# Nanobody mutations against a DUF2283 domain-containing protein

An arginine on a strand of the target, a DUF2283 domain-containing protein from Bacillaceae, met all three binding loops (CDRs) of the starting nanobody. Such a residue offers a binder a charged tip, a hydrocarbon stem and a backbone for hydrogen bonding.

Target sequence: METRYKAIAVNEKDLFVSVYCNYVNLSDAKSAYQEDKDDSIVIEMTNNENRIGAVCIGIDEAERIALALLNISNSIKY

Starting nanobody: QVQLVESGGGLVQAGDSLRVSCAGSGFTYSLLDLGWFRQAPGKEREFVASIYFSGRIYYADSVRGRFTISRDNAESMMYLQMNSLKPEDTAVYYCAATSKSDDDYDDPEKYAYWGQGTQVTVSS

In silico complex, binder last:
Amino acid sequence: METRYKAIAVNEKDLFVSVYCNYVNLSDAKSAYQEDKDDSIVIEMTNNENRIGAVCIGIDEAERIALALLNISNSIKY
Amino acid sequence: QVQLVESGGGLVQAGDSLRVSCAGSGFTYSLLDLGWFRQAPGKEREFVASIYFSGRIYYADSVRGRFTISRDNAESMMYLQMNSLKPEDTAVYYCAATSKSDDDYDDPEKYAYWGQGTQVTVSS
Repeated sequence: METRYKAIAVNEKDLFVSVYCNYVNLSDAKSAYQEDKDDSIVIEMTNNENRIGAVCIGIDEAERIALALLNISNSIKY
Repeated sequence: QVQLVESGGGLVQAGDSLRVSCAGSGFTYSLLDLGWFRQAPGKEREFVASIYFSGRIYYADSVRGRFTISRDNAESMMYLQMNSLKPEDTAVYYCAATSKSDDDYDDPEKYAYWGQGTQVTVSS
């Protein structure tokens, strides 16, 4: 099994991955979802508080990414 | 390396409309939070409007309903459509940009990159 080293990339010291809602108010996010805008989830990478990469994705894509993370983690633990 | 250049300022009469533009250059323009600030003689720089990389938009109360901010990432442009202009809107308008990831949308210290400014004068 090949292992991908995230630690090498993260030795930039202040490198973070952040996940948050694209809308200030939850009601706006719910409306956007019902209107099929599909832009409620931000995944961003920051270095020393500066954005160096980001995507805006929908709820369904966010759930698929969450399942992928869990599958990878569980395969390693168990 | 972000550079910003404003254009479209001028002299107009109260009640008129004017659109100012900000041309940006930079490899990662689509990742930037963008803003418009203005400064009248003898006053501090004042927040006008901002548009985040994600599409979130904020306005100062004094311009809400009259001004519309927009961006075009494909052309690396930001716009401020100013309608129903008043003499108190007279100022030098600056575009600003930052990659800093926070919600301090109205704080000039959030913004790392600034244009030279374009004069907007509204006569009564």

All structures and changes in binding were computed, and none was checked by measurement. Numbering runs sequentially along each chain and follows no antibody scheme.

The arginine was target R51. It formed a salt bridge with binder D33, made backbone hydrogen bonds with binder L31 and S99, and lay against binder F53. Nearby, binder S54 and R56 met target N22, and binder S101 hydrogen-bonded to target E44. Each trial mutated the best design so far.

1. Mutating L to H at position 31, F to Y at position 53 and R to L at position 56 was strongly disfavored by the calculation. L31 in CDR1 had rested on target I52, G53 and A54, and F53 in CDR2 on target V42, R51 and A54. Added polarity may have suited this largely nonpolar patch poorly, but the variant could not be placed reliably.

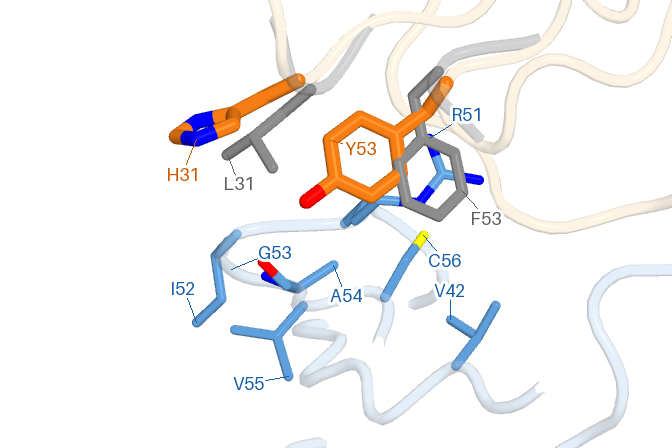
L to H at position 31 and F to Y at position 53, laid onto the earlier pose near target R51 and A54, with old side chains gray, new ones orange and target residues blue. The close-ups each come from a single predicted structure, whose polar contacts are dashed; only those that persist from model to model count as bonds in the text.

2. Changing R to V at position 56, S to L at position 99 and D to Y at position 103 was predicted to improve binding. Position 56 shifted its contact from target N22 to Y23. L99 in CDR3 replaced a hydrogen bond to target N50 with packing and kept the backbone bond to target R51. Y103 had no stable contact, but binder Y58 gained a hydrogen bond to the backbone of target V24, and binder Y105 settled against that valine. All three mutations were carried forward, their separate contributions unknown.

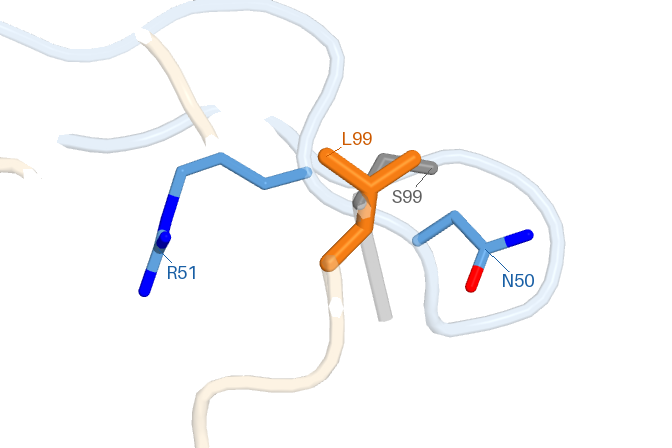
S to L at position 99, beside target N50 and R51.

3. The mutations D to E at position 33, V to M at position 56 and S to E at position 101 were expected to reduce affinity greatly. No dependable complex emerged. Lengthening D33 may have disturbed its salt bridge to target R51, and E101 would have put a negative charge where serine had bonded to target R4 and the acidic E44.

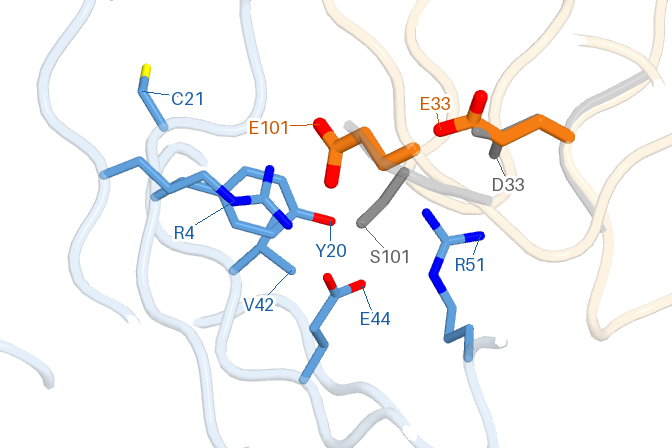
S to E at position 101 and D to E at position 33, laid onto the earlier pose near target R4, E44 and R51.

4. With Y to S at position 52, V to P at position 56 and S to R at position 101, the nanobody was predicted to bind more weakly. R101 formed salt bridges with target E2 and E44 but approached the like charge of target R4. P56 lay against target N22, and binder Y58 and Y105 lost their hold on target V24, which may have outweighed the new bridges.

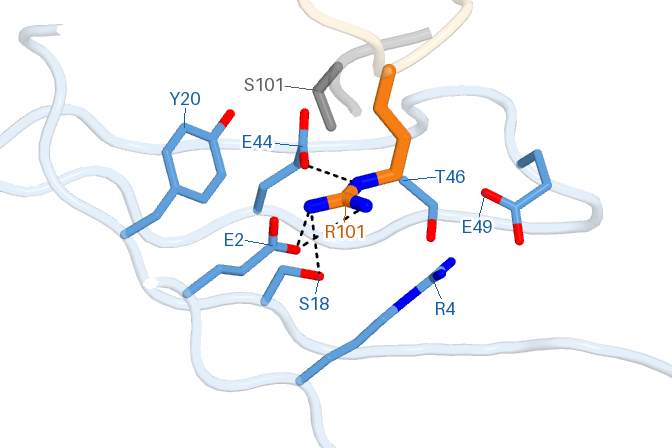
S to R at position 101, among target E2, R4 and E44.

5. Mutating F to M at position 53, S to T at position 101 and D to L at position 102 was predicted to impair binding. M53 still touched target R51 and A54 but gave up the ring's contacts with target V42 and C56. T101 kept the hydrogen bonds to target R4 and E44, and position 102 was peripheral, so the lost packing was a plausible cause.

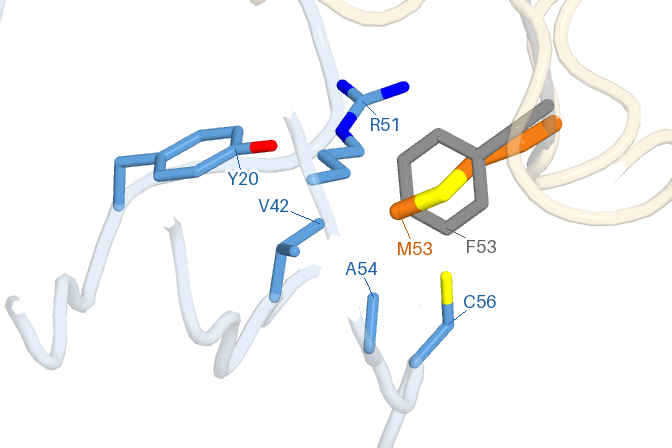
F to M at position 53, near target V42, R51, A54 and C56.

6. The combination of L to T at position 99, K to I at position 100 and S to A at position 101 was disfavored by the calculation. Lacking a hydroxyl, A101 lost the hydrogen bonds to target R4 and E44. T99 exchanged packing against target N50 for a hydrogen bond, I100 only grazed the target, and binder Y105 left target V24.

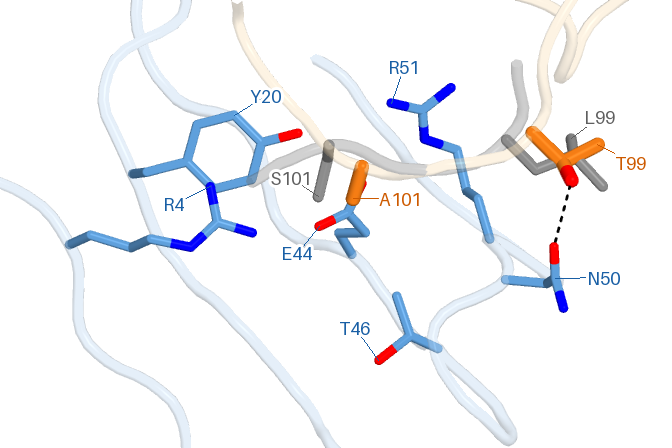
S to A at position 101 and L to T at position 99, near target R4, E44 and N50.

7. Changing Y to K at position 52 and S to K at position 101 was expected to reduce affinity. K101 formed salt bridges with target E2 and E44, while K52 found no lasting partner. As in trial 4, binder Y58 lost its hydrogen bond to target V24 and binder Y105 lost its packing there, suggesting that added charge pairs did not make up for these losses.

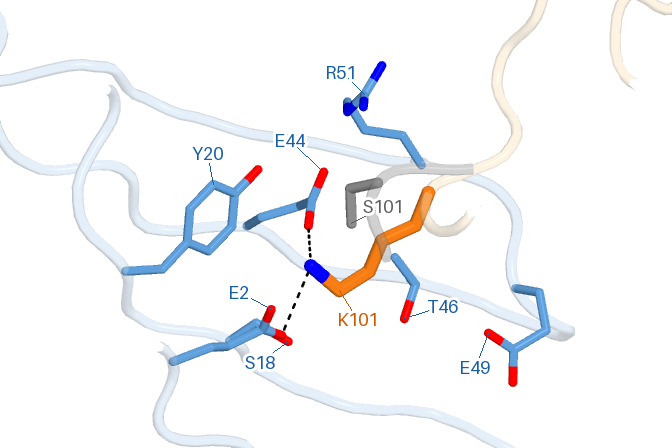
S to K at position 101, near target E2, E44 and T46.

8. A variant with V to T at position 56, Y to F at position 58 and D to L at position 102 was predicted to bind more weakly. F58 still lay against target V24 but had no hydroxyl for its backbone, and binder Y105 lost contact too. T56 traded packing against target Y23 for hydrogen bonds to target N22, apparently without compensating.

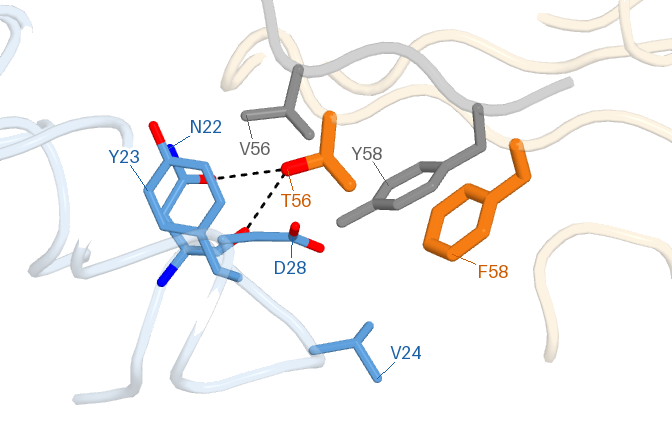
Y to F at position 58 and V to T at position 56, near target N22, Y23 and V24.

9. Mutating F to W at position 53, Y to V at position 58 and S to T at position 101 was predicted to impair binding. The larger W53 kept the old contacts and also reached target V55. However, V58 only brushed target V24, T101 lost the bonds to target R4 and E44, and binder D102 neared the like-charged target E49. These losses could have masked any benefit from tryptophan.

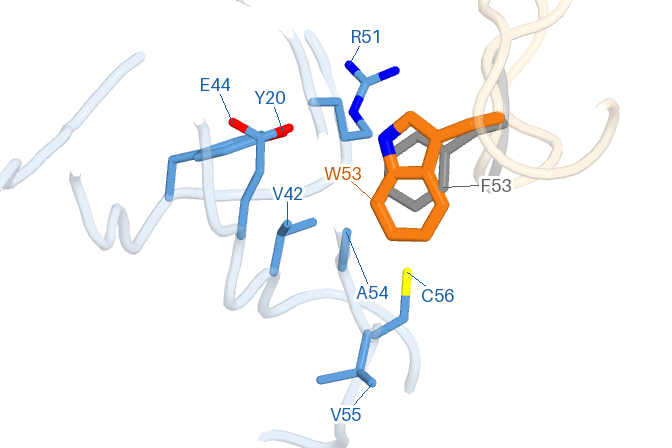
F to W at position 53, near target V42, R51, V55 and C56.

10. The mutations L to F at position 31, S to D at position 54 and Y to H at position 105 were heavily disfavored by the calculation. The original residues had met target R51, N22 and V24 respectively, so each loop had a contact residue altered. Without a trustworthy model of the complex, the cause remained open.

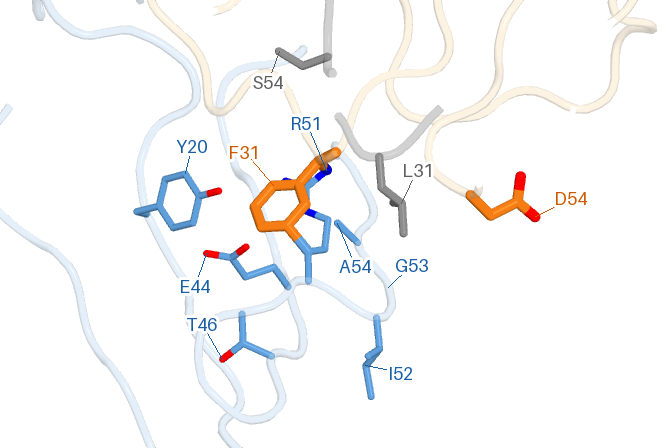
L to F at position 31 and S to D at position 54, with target R51, I52 and G53.

11. Changing S to T at position 54 and D to S at position 102 was expected to enhance affinity. T54 preserved the hydrogen bond to target N22 and, with its extra methyl group, added packing against target N22 and C56. S102 made no stable contact, although removing a negative charge may also have mattered. Both mutations were carried forward.

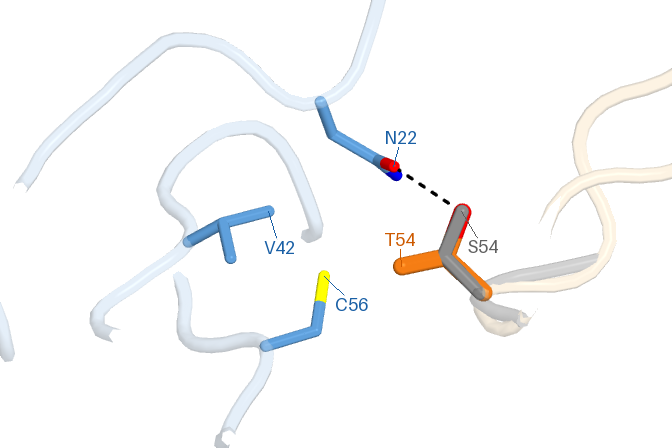
S to T at position 54, near target N22, V42 and C56.

12. With T to N at position 54, V to R at position 56 and Y to D at position 103, the nanobody was predicted to bind far more weakly. In the best design so far, Y103 now lay against target M1, E2, Y20 and V24 and hydrogen-bonded to the backbone of target C21. A short, charged aspartate probably could not fill that role, though the variant's placement was too uncertain to tell.

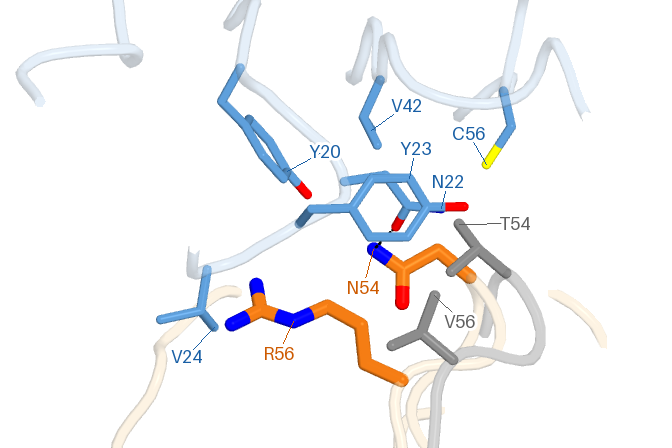
T to N at position 54 and V to R at position 56, near target N22 and Y23.

13. Mutating F to I at position 53, S to G at position 101 and Y to H at position 103 was predicted to impair binding severely. This removed the ring against target R51, the hydroxyl bonded to target R4 and E44, and the tyrosine beside target Y20. No reliable arrangement showed which loss mattered most.

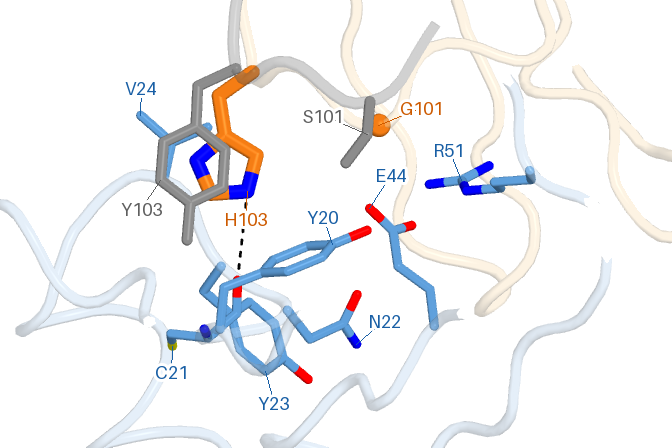
Y to H at position 103 and S to G at position 101, near target Y20, C21 and E44.

14. The mutations T to V at position 54 and K to H at position 100 were expected to reduce affinity sharply. Valine, close to threonine in shape, kept the packing against target N22 and C56 but lost the hydrogen bond. This suggested that the hydroxyl mattered, although H100, which gained a bond to the backbone of target E49, also gave up lysine's positive charge.

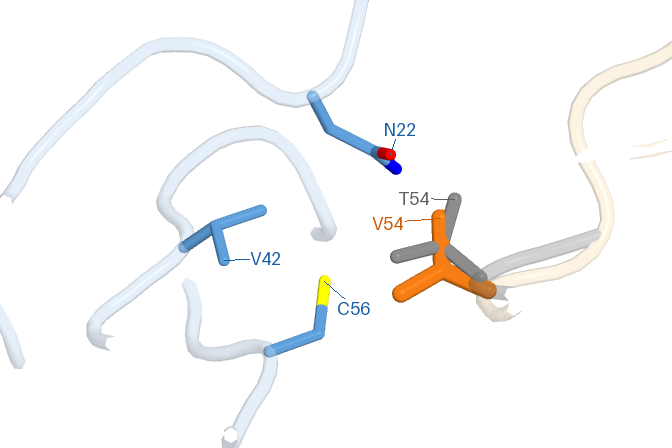
T to V at position 54, near target N22 and C56.

15. Changing Y to F at position 52, T to Y at position 54 and Y to W at position 58 was strongly disfavored by the calculation. Y54 touched target N22 and V42, and W58 touched target V24, but neither kept its predecessor's hydrogen bond. Binder F52 and Y105 also lost contact with target V24. Added bulk seemed a poor substitute for the polar contacts.

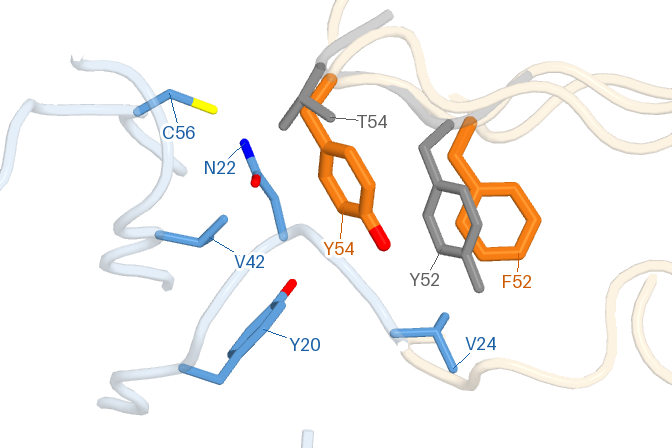
T to Y at position 54 and Y to F at position 52, near target N22, V24 and V42.

16. A variant with L to F at position 31, F to V at position 53 and S to I at position 102 was predicted to bind much more weakly. L31 and F53 had both rested on target R51, whereas S102 had no regular partner. Enlarging the first and shrinking the second may have spoiled that fit, but no convincing complex was obtained.

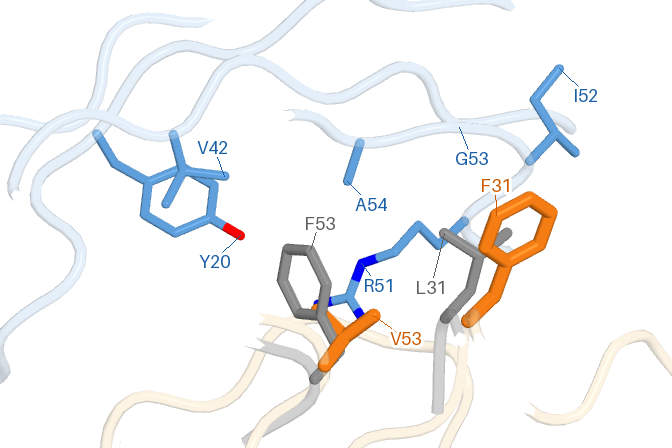
L to F at position 31 and F to V at position 53, near target R51 and A54.

17. Mutating L to S at position 32, Y to F at position 52 and A to D at position 112 was predicted to improve binding. F52 lay against target V24 as tyrosine had, position 32 still only skimmed target R51, and position 112 remained without a stable partner. The contacts did not explain the gain. All three mutations were carried forward.

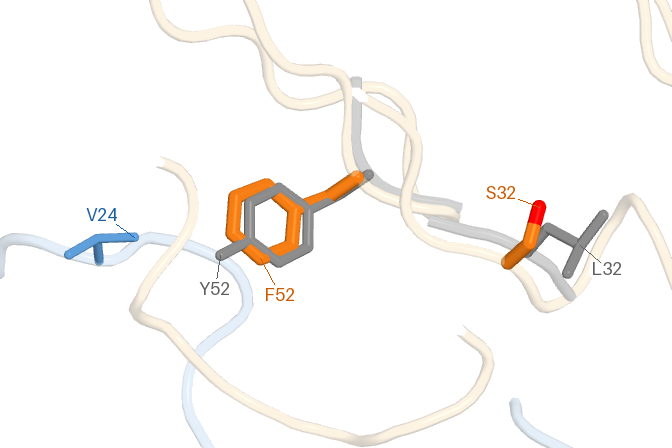
Y to F at position 52 and L to S at position 32, with target V24.

18. Changing L to I at position 31, Y to H at position 58 and L to I at position 99 was expected to reduce affinity greatly. Both isoleucines kept their backbone bonds to target R51, though I31 no longer reached target G53. H58 lost the hydrogen bond and most contact with target V24, perhaps the larger cost. New contacts from binder S101 to target E49 and R51 apparently did not compensate.

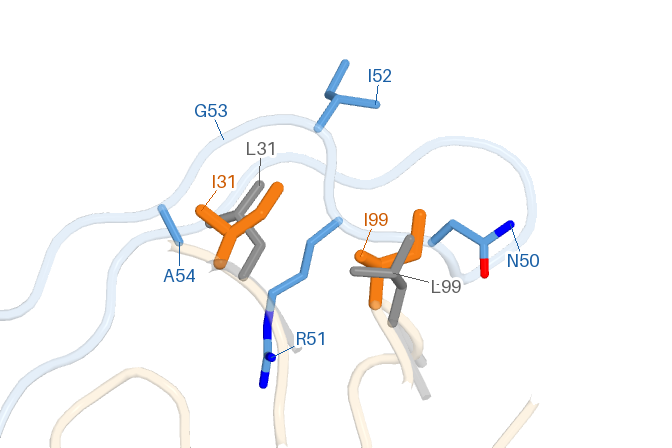
L to I at positions 31 and 99, near target N50, R51, I52 and G53.

19. The mutations V to R at position 56, L to S at position 99 and Y to D at position 103, which reversed trial 2, were strongly disfavored by the calculation. D103 still touched target V24 but lost target Y20 and the bond to the backbone of target C21. R56 met target N22 and Y23, S99 again hydrogen-bonded to target N50, and binder F52 left target V24. The result supported V56, L99 and Y103 as a group.

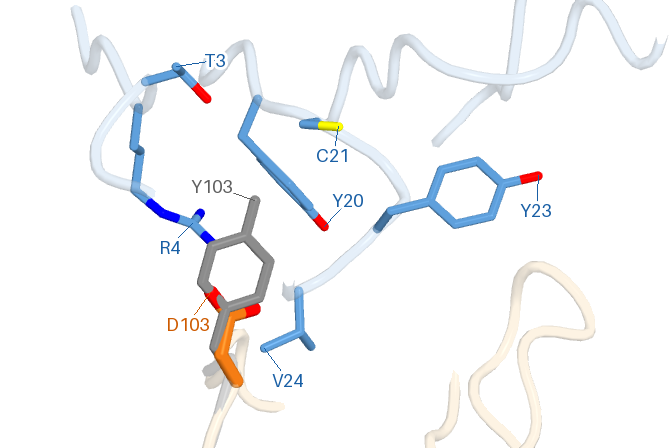
Y to D at position 103, near target Y20, C21 and V24.

The best design overall came from trial 17 and was predicted to bind far more tightly than the start. It combined the mutations of trials 2, 11 and 17, giving binder S32, F52, T54, V56, L99, S102, Y103 and D112.

Final nanobody: QVQLVESGGGLVQAGDSLRVSCAGSGFTYSLSDLGWFRQAPGKEREFVASIFFTGVIYYADSVRGRFTISRDNAESMMYLQMNSLKPEDTAVYYCAATLKSSYDYDDPEKYDYWGQGTQVTVSS

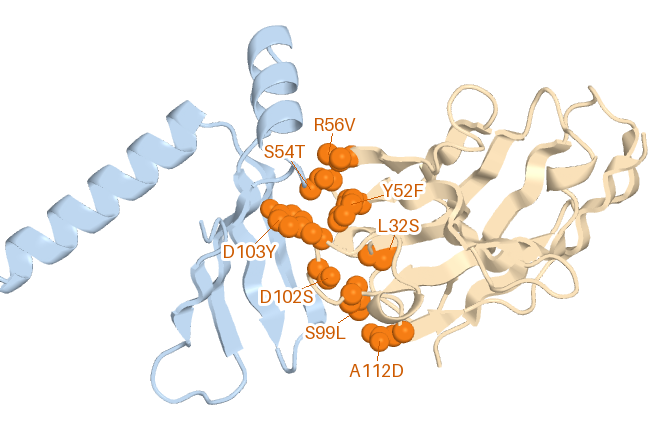
The final complex, with the target pale blue, the binder pale orange and side chains that differ from the start as orange spheres.

The predictions favored a binder that surrounded target R51 with leucine at position 31, aspartate at 33, phenylalanine at 53 and the backbone of position 99, whose leucine lay against target N50. Beside these, binder K100 formed a salt bridge with target E49 in the final model.

Along target Y20 to V24, they favored side chains that combined packing with a hydrogen bond: threonine at binder position 54 and tyrosines at 58 and 103. Binder F52, V56 and Y105 supplied further nonpolar contact. At binder position 101, they favored a small hydroxyl-bearing serine that could bond to the oppositely charged target R4 and E44.

The predictions disfavored variants that put a long charged side chain at binder position 101, replaced the small hydroxyl-bearing residue at 54 with another kind, removed the tyrosine at 58 or 103, or reshaped 31 or 53. Because every trial combined mutations, these preferences remained inferences for any single position.